# Interface mutations in a nanobody against a Puniceispirillum ribbon-helix-helix protein

The site on this ribbon-helix-helix domain-containing protein from Puniceispirillum mixes hydrophobic side chains with charged residues and exposed backbone. A binder has to cover the nonpolar surface without leaving the polar groups beside it buried and unpaired.

Target sequence: MIQKRQKRNVRLAHLRTTIVLEPYIWECISDIMQRESIDLDWFCQEIDKRRQFSSLASSMRIVTLFYFRLLAHSYENSMKKQKAGTPILSAPTTARNPVDHLKSDNLRSAFNRFARNEKRV

Starting nanobody (VHH) sequence: QVQLVESGGGLVQAGGSLRLSCAASGSTSSIHNSGWYRQAPGKERELVAAINAFTGPTYYADSVKGRFTISRDNAKNTVYLQMNSLKPEDTAVYYCAARTGAGGEIYWGQGTQVTVSS

A model of the two together, with the target as the first chain:
């Protein structure tokens, strides 16, 4: 069975557009937005600033992939530290003023890696 | 809806100059980003320069900074790449690219060969 792609409207810097993505990708994007305390418009605007000639939908898939790969690496490093000593309570989500704070290293790194990828086709 | 026609490639000696042109036709008012990629034999296609329809030039590869200039003529719907101080390592097929709107269809030219002899 093939799941239907889902449409969502977003506002970019100069116009509004509709993005069509697979439900699994929308679930992943919702997870990023919750973890990072961001909304869809902001997420798409940051991708749009960095994309050159990839479609916005393709760009969102790529950034989402980079984000979770980097997140997995962060957990692997945390597990190494926990194995070496007393367990570290993982409360990495105690962000104060998340809207006013710099975005996490994982999200910033995902955007930077995406921007580098846009330079090579 | 958008067609890109490249011109200006050719053979030039090192230290010389060429100007590439990319003329756009069709729904050209929808173009938000334009640029040039190049591909040398056996290498990945790399972005050389890019220009935003609203804000001007947005990118130059480190290998071409100070030597190449991207510009556009809105009246002619044409994007230019001025290539000065050419080196043998600039030898490649140069492709014009354009992206429409935010949802963005991507259009490519056919490519034009630039050969820089030593």
């Amino acid at each position: 069975m093939i799941q239907k792609r889902q449409k969502r409207n977003v506002r970019l810097a100069h116009l509004r557009t509709t993005i069509v993505l697979e439900p699994y990708i929308w679930e992943c994007i919702s997870d990023i937005m919750q973890r990072e305390s961001i909304d869809l418009d902001w997420f798409c605007q940051e991708i749009d600033k960095r994309r050159q000639f990839s479609s916005l939908a393709s760009s969102m898939r790529i950034v989402t992939l980079f984000y979770f790969r980097l997140l997995a690496h962060s957990y692997e490093n945390s597990m190494k530290k926990q194995k070496a000593g007393t367990p570290i309570l993982s409360a990495p989500t105690t962000a104060r003023n998340p809207v006013d704070h710099l975005k996490s290293d994982n999200l910033r790194s995902a955007f930077n890696r995406f921007a580098r990828n846009e330079k090579r086709v | 809806q958008v067609q890109l026609v490249e011109s200006g490639g050719g053979l030039v000696q090192a230290g010389g100059s060429l100007r590439l042109s990319c003329a756009a036709s069709g729904s050209t008012s929808s173009i938000h980003n334009s640029g040039w990629y190049r591909q040398a034999p056996g290498k990945e296609r790399e972005l050389v320069a890019a220009i935003n329809a609203f804000t001007g030039p947005t990118y130059y590869a480190d290998s071409v900074k100070g030597r190449f200039t991207i510009s556009r003529d809105n009246a002619k719907n044409t994007v230019y790449l001025q290539m000065n101080s050419l080196k043998p390592e600039d030898t490649a097929v140069y492709y014009c690219a354009a992206r429409t709107g935010a949802g963005g269809e991507i259009y490519w030219g056919q490519g034009t060969q630039v050969t820089v002899s030593s």

All structures and outcomes here come from computation, and none from measurement. Residues are numbered sequentially along each chain, not by an antibody scheme. Each round mutates the current lead, meaning the best design so far.

In the starting model, binder residues from CDR1, CDR3 and the framework surround the target loop running from Arg51 to Ser55. Framework residues Tyr37, Arg45 and Leu47 also form hydrogen bonds with the backbone at the target's C-terminal end.

Round 1. I106L changes a CDR3 isoleucine that rests against target Phe53 and Ser54. The variant ranks lower than the starting design, which stays the lead. No reliable binding pose emerges. Since leucine and isoleucine are equal in size, the position appears sensitive to side-chain shape.

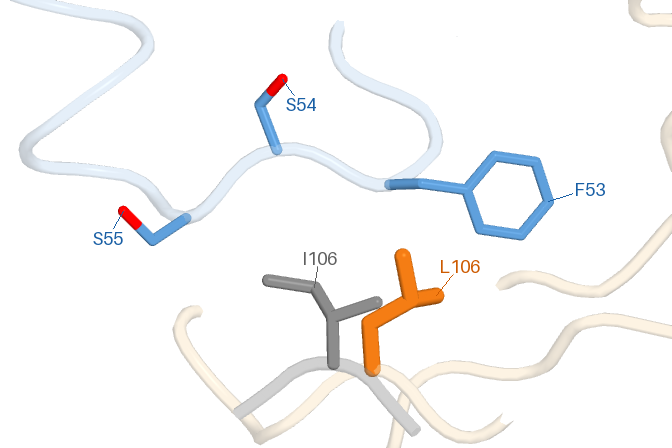
I106L beside target Phe53, Ser54 and Ser55, with the old side chain in gray, the new one in orange and target residues in blue. These views use one predicted model apiece and draw its polar contacts as dashes; some don't hold up in repeat predictions, and the text doesn't count them.

Round 2. G35K+Y59R+A102P alters all three CDRs. Gly35 grazes target Phe53, Tyr59 lies against target Lys119, and Ala102 contacts target Leu12 and Thr17 while its backbone hydrogen-bonds to target Arg51. Computed binding goes down, and the mutations are dropped. The binder's placement is uncertain; lysine may crowd Phe53 or proline may distort CDR3, but their effects cannot be separated.

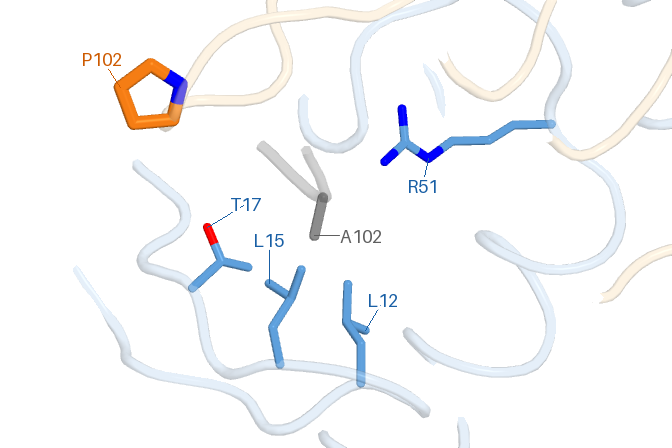
A102P laid onto the earlier design's pose, with target Leu12, Leu15, Thr17 and Arg51.

Round 3. F54L+A98R+G101W replaces binder Phe54, which contacts target His14, along with Ala98 and Gly101, which lie at the edges of target Phe53 and Arg51 respectively. The predicted effect is negative, so the lead is unchanged. Without a dependable pose, the contacts offer no explanation.

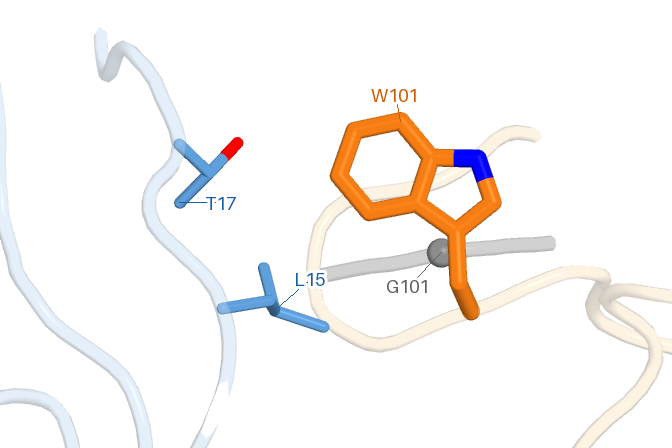
G101W with target Leu15 and Thr17.

Round 4. The mutations are N33R+S34T+G103E. Asn33 hydrogen-bonds to the side chain and backbone of target Gln52 and contacts target Phe53, which Ser34 only brushes. Gly103 sits loosely by target Thr17, Arg51, Ser55 and Leu56. The variant is expected to be a stronger binder and becomes the current lead. Arg33 keeps a hydrogen bond to Gln52, though not to its backbone, and lies along Gln52 and Phe53. Glu103 hydrogen-bonds to the backbone of target Ala57. Elsewhere, binder Ala50 meets Phe53, and binder Ile106 loses target Ser54. A carboxylate is well suited to a backbone amide near the start of a helix, so Glu103 plausibly helps, although no mutation is isolated here.

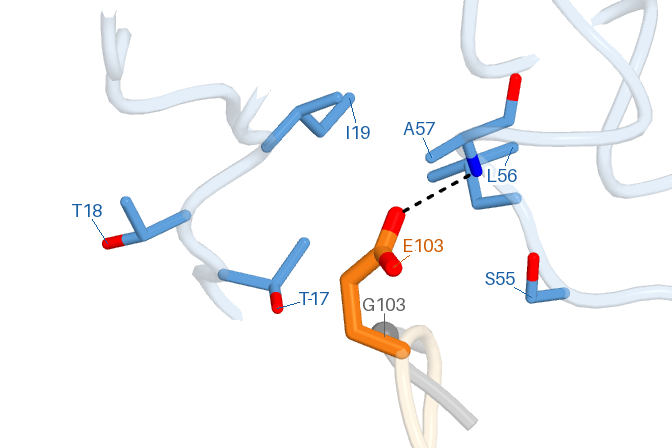
G103E among target Thr17, Thr18, Ile19, Ser55, Leu56 and Ala57.

Round 5. A50F enlarges the CDR2 alanine that now touches target Phe53. The modelled interaction gets much weaker, and Ala50 is retained. The variant has no well-defined pose, which suggests that the space beside Phe53 admits a methyl group but not a second aromatic ring.

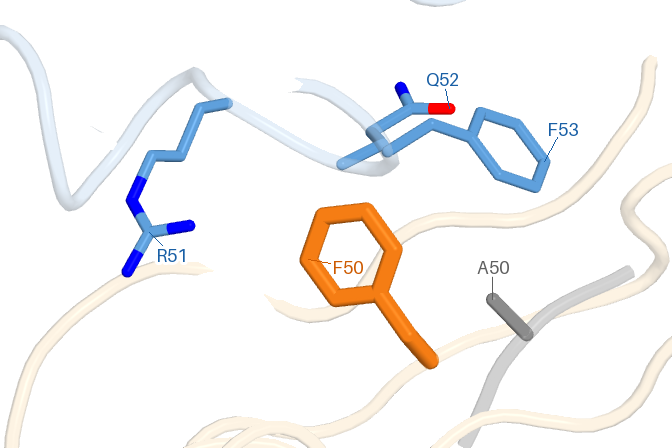
A50F beside target Arg51, Gln52 and Phe53.

Round 6. I106V removes one carbon from a side chain that contacts target Phe53. Computed binding goes up, and Val106 is carried forward. Valine touches both Phe53 and target Ser54, and binder Leu47 also reaches Phe53, while binder Arg33 no longer lies along target Gln52. Valine shares the beta branch of isoleucine, which the leucine of round 1 lacks, so a compact, beta-branched side chain may let the target loop settle more closely.

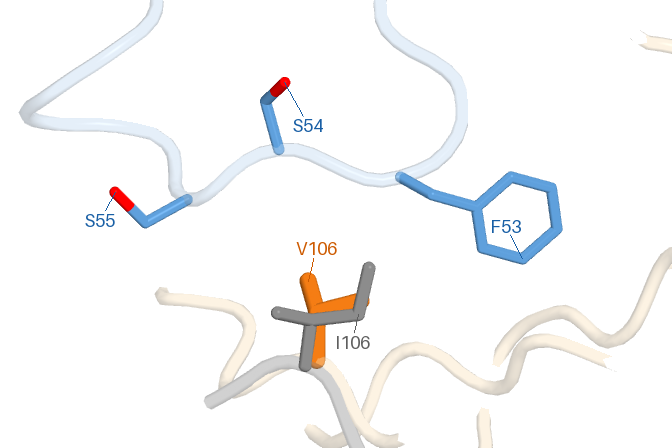
I106V beside target Phe53, Ser54 and Ser55.

Round 7. A50K+Y59L+R99K changes Ala50, next to target Phe53, Tyr59, next to target Lys119, and Arg99. This arginine lies against target Arg51 and Phe53 and hydrogen-bonds to the backbone of target Gln52. The variant ranks far lower and is discarded. It cannot be placed with confidence. Lysine at position 50 may meet the crowding inferred in round 5, with a charge to bury as well, though the other mutations could contribute.

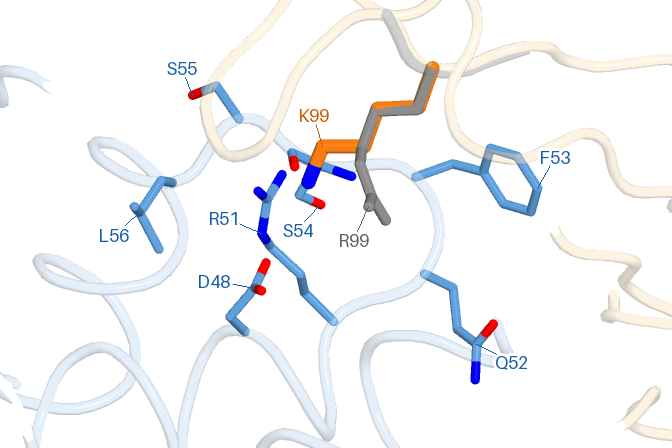
R99K laid onto the earlier design's pose, with target Asp48 and Arg51 through Leu56.

Round 8. T34L+E103F+G104T comes next. In the current lead, Glu103 shares a main-chain hydrogen bond with target Leu56, Thr34 brushes target Phe53, and Gly104 skims target Arg51, Ser54 and Ser55. The predicted effect is strongly negative, and the lead stands. No trustworthy pose results. Losing the carboxylate or restricting the backbone at position 104 could each unsettle CDR3.

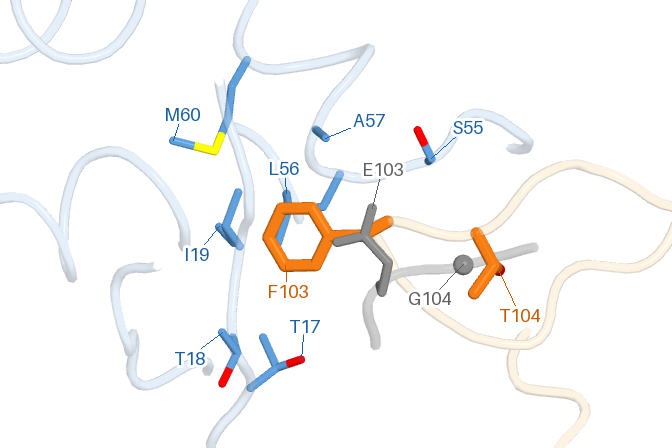
E103F+G104T laid onto the earlier design's pose, near target Thr17 through Ile19, Ser55 through Ala57, and Met60.

Round 9. G35N+R99I+A102F replaces Gly35 at the margin of target Phe53, Arg99 on target Arg51 through Phe53, and Ala102, which now touches target Leu15 and Thr17 and bonds through its backbone to Arg51. Computed binding falls sharply, so none is kept. The pose is unresolved. Isoleucine cannot supply arginine's side-chain hydrogen bond, and added bulk at the two small residues may compound that loss.

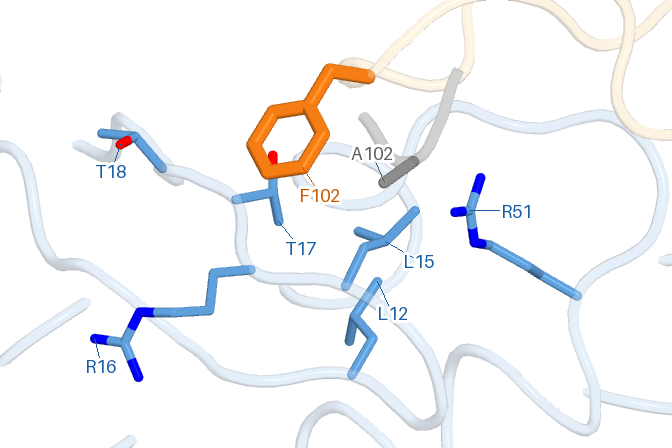
A102F laid onto the earlier design's pose, with target Leu12, Leu15 through Thr18, and Arg51.

Round 10. R99Y alone replaces the arginine that bonds to the backbone of target Gln52, contacts target Phe53 and sits against the like charge of target Arg51. This variant is expected to be a much weaker binder, and Arg99 stays. No reliable arrangement of the complex is found. Arginine's reach and hydrogen bonding apparently outweigh any repulsion from Arg51, and an aromatic ring does not make up for them.

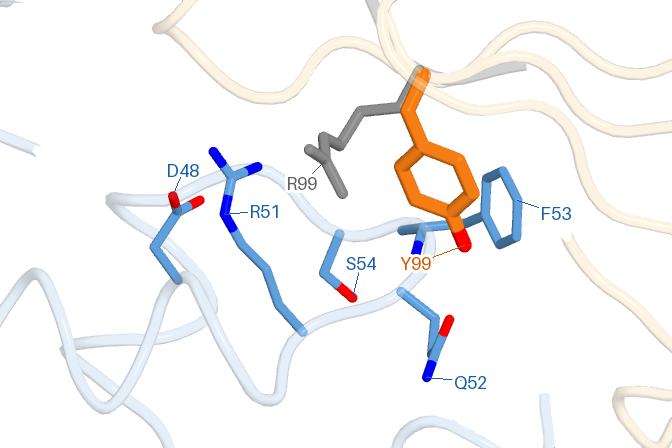
R99Y laid onto the earlier design's pose, with target Asp48 and Arg51 through Ser54.

Round 11. A98E+R99L+G101Y changes the same arginine on the target loop, together with Ala98 and Gly101, which lightly touch target Phe53 and Arg51 respectively. The modelled interaction becomes far weaker, leaving the lead in place. The new contacts are uncertain. Given round 10, removing Arg99 could be enough to explain the result, so little can be concluded about the other two mutations.

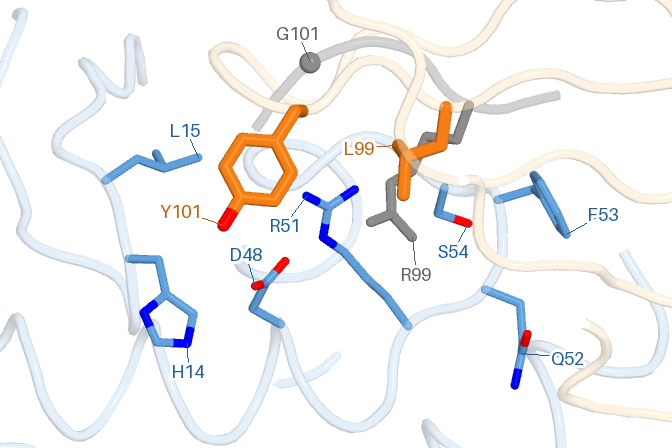
R99L+G101Y with target His14, Leu15, Asp48 and Arg51 through Ser54.

Round 12. A98V+A102Y+V106I alters Ala98 at the fringe of target Phe53, Ala102 by target Leu15, Thr17 and Arg51, and Val106 on target Phe53 and Ser54. The design ranks much lower and is set aside. The binder adopts a different pose: Tyr102 lies against target Ile62, Phe66 and Asn117, Ile106 meets target Val121, and Val98 has no consistent partner. One reading is that tyrosine does not fit where Ala102 sits and displaces the binder.

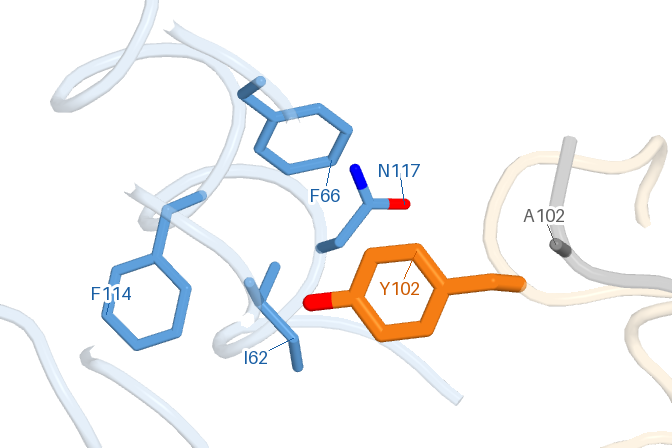
A102Y with the old binder laid onto the new pose, near target Ile62, Phe66, Phe114 and Asn117.

Round 13. A98V+G101Y+A102G also falls within CDR3. Ala98 and Gly101 make only glancing contact with target Phe53 and Arg51 respectively, while Ala102 touches target Leu15 and Thr17 and bonds to Arg51. The predicted effect is positive, and all three mutations enter the current lead. Tyr101 now covers Leu15, Gly102 preserves the backbone hydrogen bond to Arg51, and Val98 remains peripheral. The backbone of binder Glu103 gains hydrogen bonds to Thr17 and Arg51. Glycine may let the loop draw closer while tyrosine takes over the hydrophobic contact. A98V and G101Y each appear in an earlier, much lower-ranked variant, a reminder that a combined result says little about any one mutation.

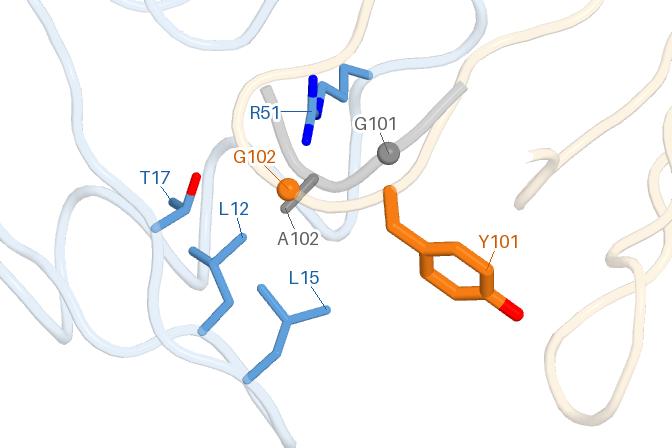
G101Y+A102G with target Leu12, Leu15, Thr17 and Arg51.

Round 14. G35P+Y101R+E103Q replaces Gly35 near target Phe53, Tyr101 on target Leu15, and Glu103, which hydrogen-bonds to target Thr17, Arg51, Leu56 and Ala57. Computed binding drops steeply, and the variant is rejected. Its pose is undetermined. Proline may disturb the binder's strand, arginine may suit Leu15 poorly, and neutral glutamine may be a poorer partner for the Ala57 backbone.

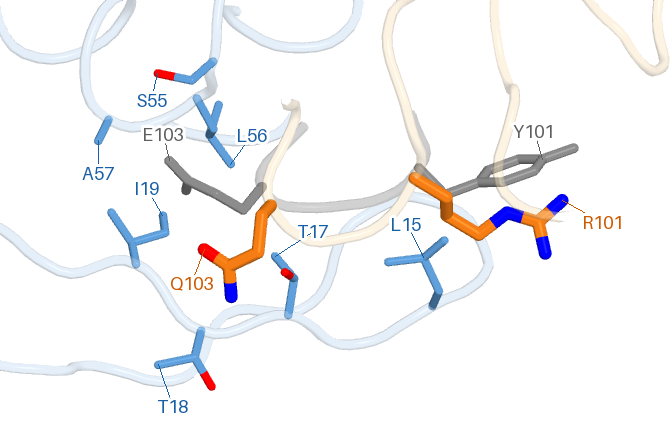
Y101R+E103Q laid onto the earlier design's pose, with target Leu15, Thr17 through Ile19, and Ser55 through Ala57.

Round 15. Y59H+V98Y+G104T changes Tyr59 on target Lys119 and two lightly engaged residues, Val98 near target Phe53 and Gly104 near target Arg51 and Ser55. The variant ranks far below the lead and is not adopted. His59 still meets Lys119, Tyr98 grazes Phe53 and Thr104 grazes Ser55. However, binder Gly102 loses its backbone hydrogen bond to Arg51, and binder Glu103 loses those to target Thr17 and Arg51. Threonine at position 104, also present in round 8, may bend this stretch out of position, though it is never tested alone.

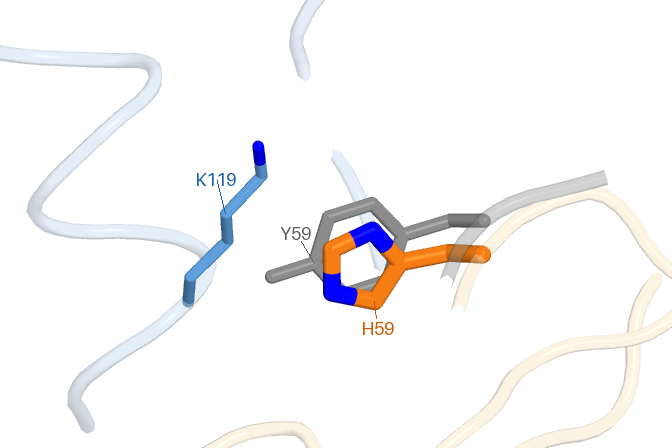
Y59H beside target Lys119.

Round 16. G35A+Y59R+A97R alters Gly35 and Ala97, which respectively skim and press against target Phe53, and Tyr59 on target Lys119. A much weaker binder is predicted, so the lead holds. The model settles on no clear pose. Arg97 would probably crowd Phe53, and Arg59 would bring a positive charge next to that of Lys119.

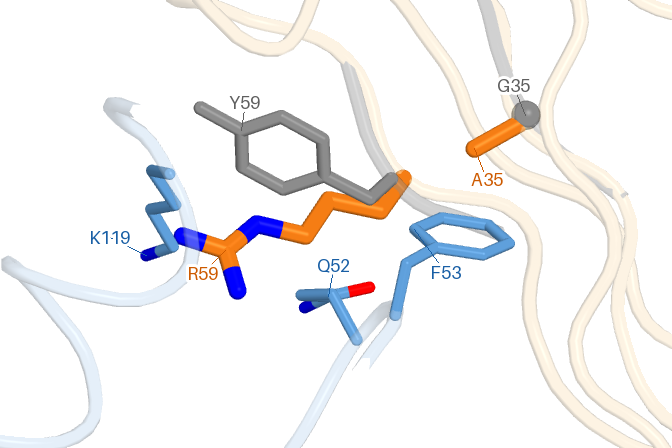
G35A+Y59R laid onto the earlier design's pose, with target Gln52, Phe53 and Lys119.

Round 17. G35L adds a hydrophobic side chain where glycine only just reaches target Phe53. The modelled interaction weakens greatly, and Gly35 is kept. No dependable pose remains. Slight contact need not mean spare room: leucine probably intrudes on the space for Phe53 or disturbs the binder's own packing, consistent with the lower rank of every variant that replaces this glycine.

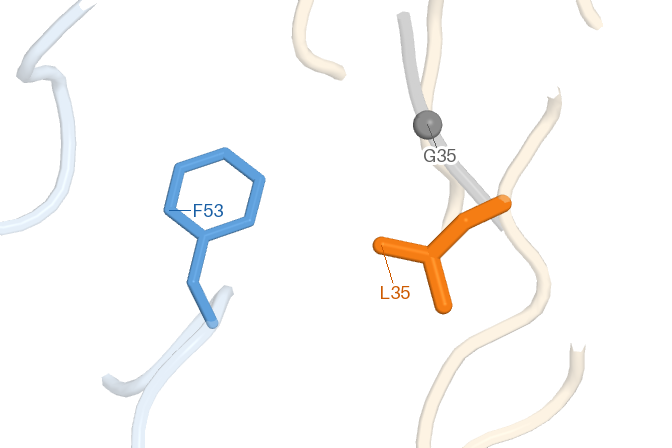
G35L beside target Phe53.

Round 18. R33M+G104Q+V106F replaces Arg33, which bonds to target Gln52 and touches target Phe53, Gly104 near target Arg51 and Ser55, and Val106 on target Phe53 and Ser54. The predicted effect is large and negative, and the lead is unchanged. The binder cannot be positioned reliably. Methionine gives up arginine's hydrogen-bond donors, and phenylalanine probably overfills position 106, but the individual effects are unknown.

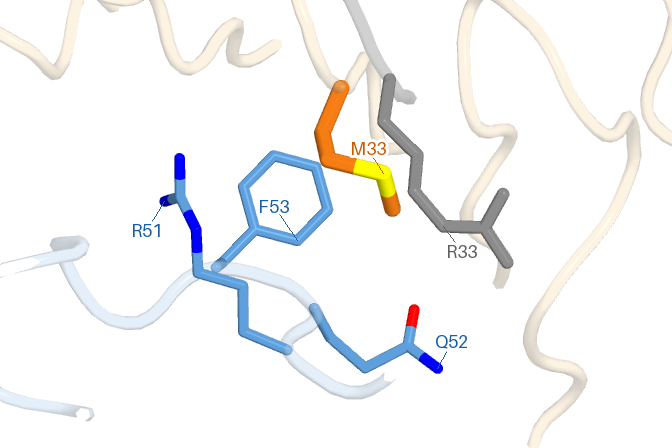
R33M with target Arg51, Gln52 and Phe53.

The best design overall is the lead from round 13, carrying N33R+S34T+A98V+G101Y+A102G+G103E+I106V. It ranks far higher than the starting nanobody, and its interface is predicted with confidence.

Final sequence: QVQLVESGGGLVQAGGSLRLSCAASGSTSSIHRTGWYRQAPGKERELVAAINAFTGPTYYADSVKGRFTISRDNAKNTVYLQMNSLKPEDTAVYYCAVRTYGEGEVYWGQGTQVTVSS

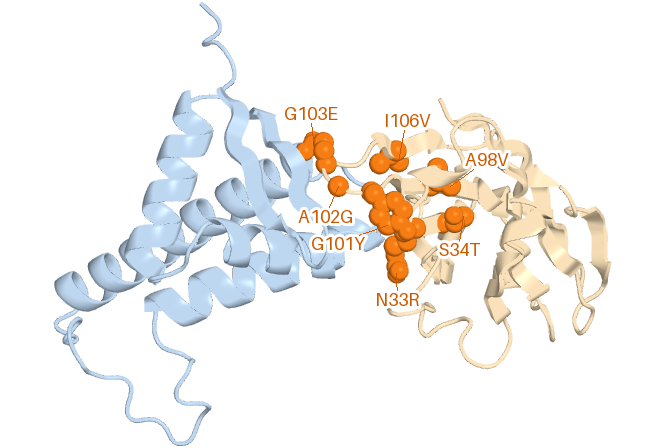
The whole final complex, with the target in pale blue, the binder in pale orange and side chains that differ from the start as orange spheres.

The predictions favor a binder that encloses target Phe53 without crowding it. Binder Arg33, Tyr37, Leu47, Ala50, Ala97, Arg99 and Val106 line this pocket. Single mutations support glycine at position 35, alanine at 50, a compact beta-branched valine at 106, and arginine at 99, which hydrogen-bonds to the backbone of target Arg51 and Gln52 despite the nearby positive charge. Framework Tyr37, Arg45 and Leu47 hold the target's C-terminal end, although they are never varied, and binder Tyr59 rests on target Lys119.

Along CDR3, the evidence comes from combined mutations. It favors tyrosine at 101 to cover target Leu15, glycines at 102 and 104, and glutamate at 103, whose side chain bonds to target Ala57 while its backbone bonds to target Thr17, Arg51 and Leu56. The predictions disfavor bulky or charged replacements at positions 35, 50 and 97, loss of Arg99, and larger side chains at 102, 104 or 106.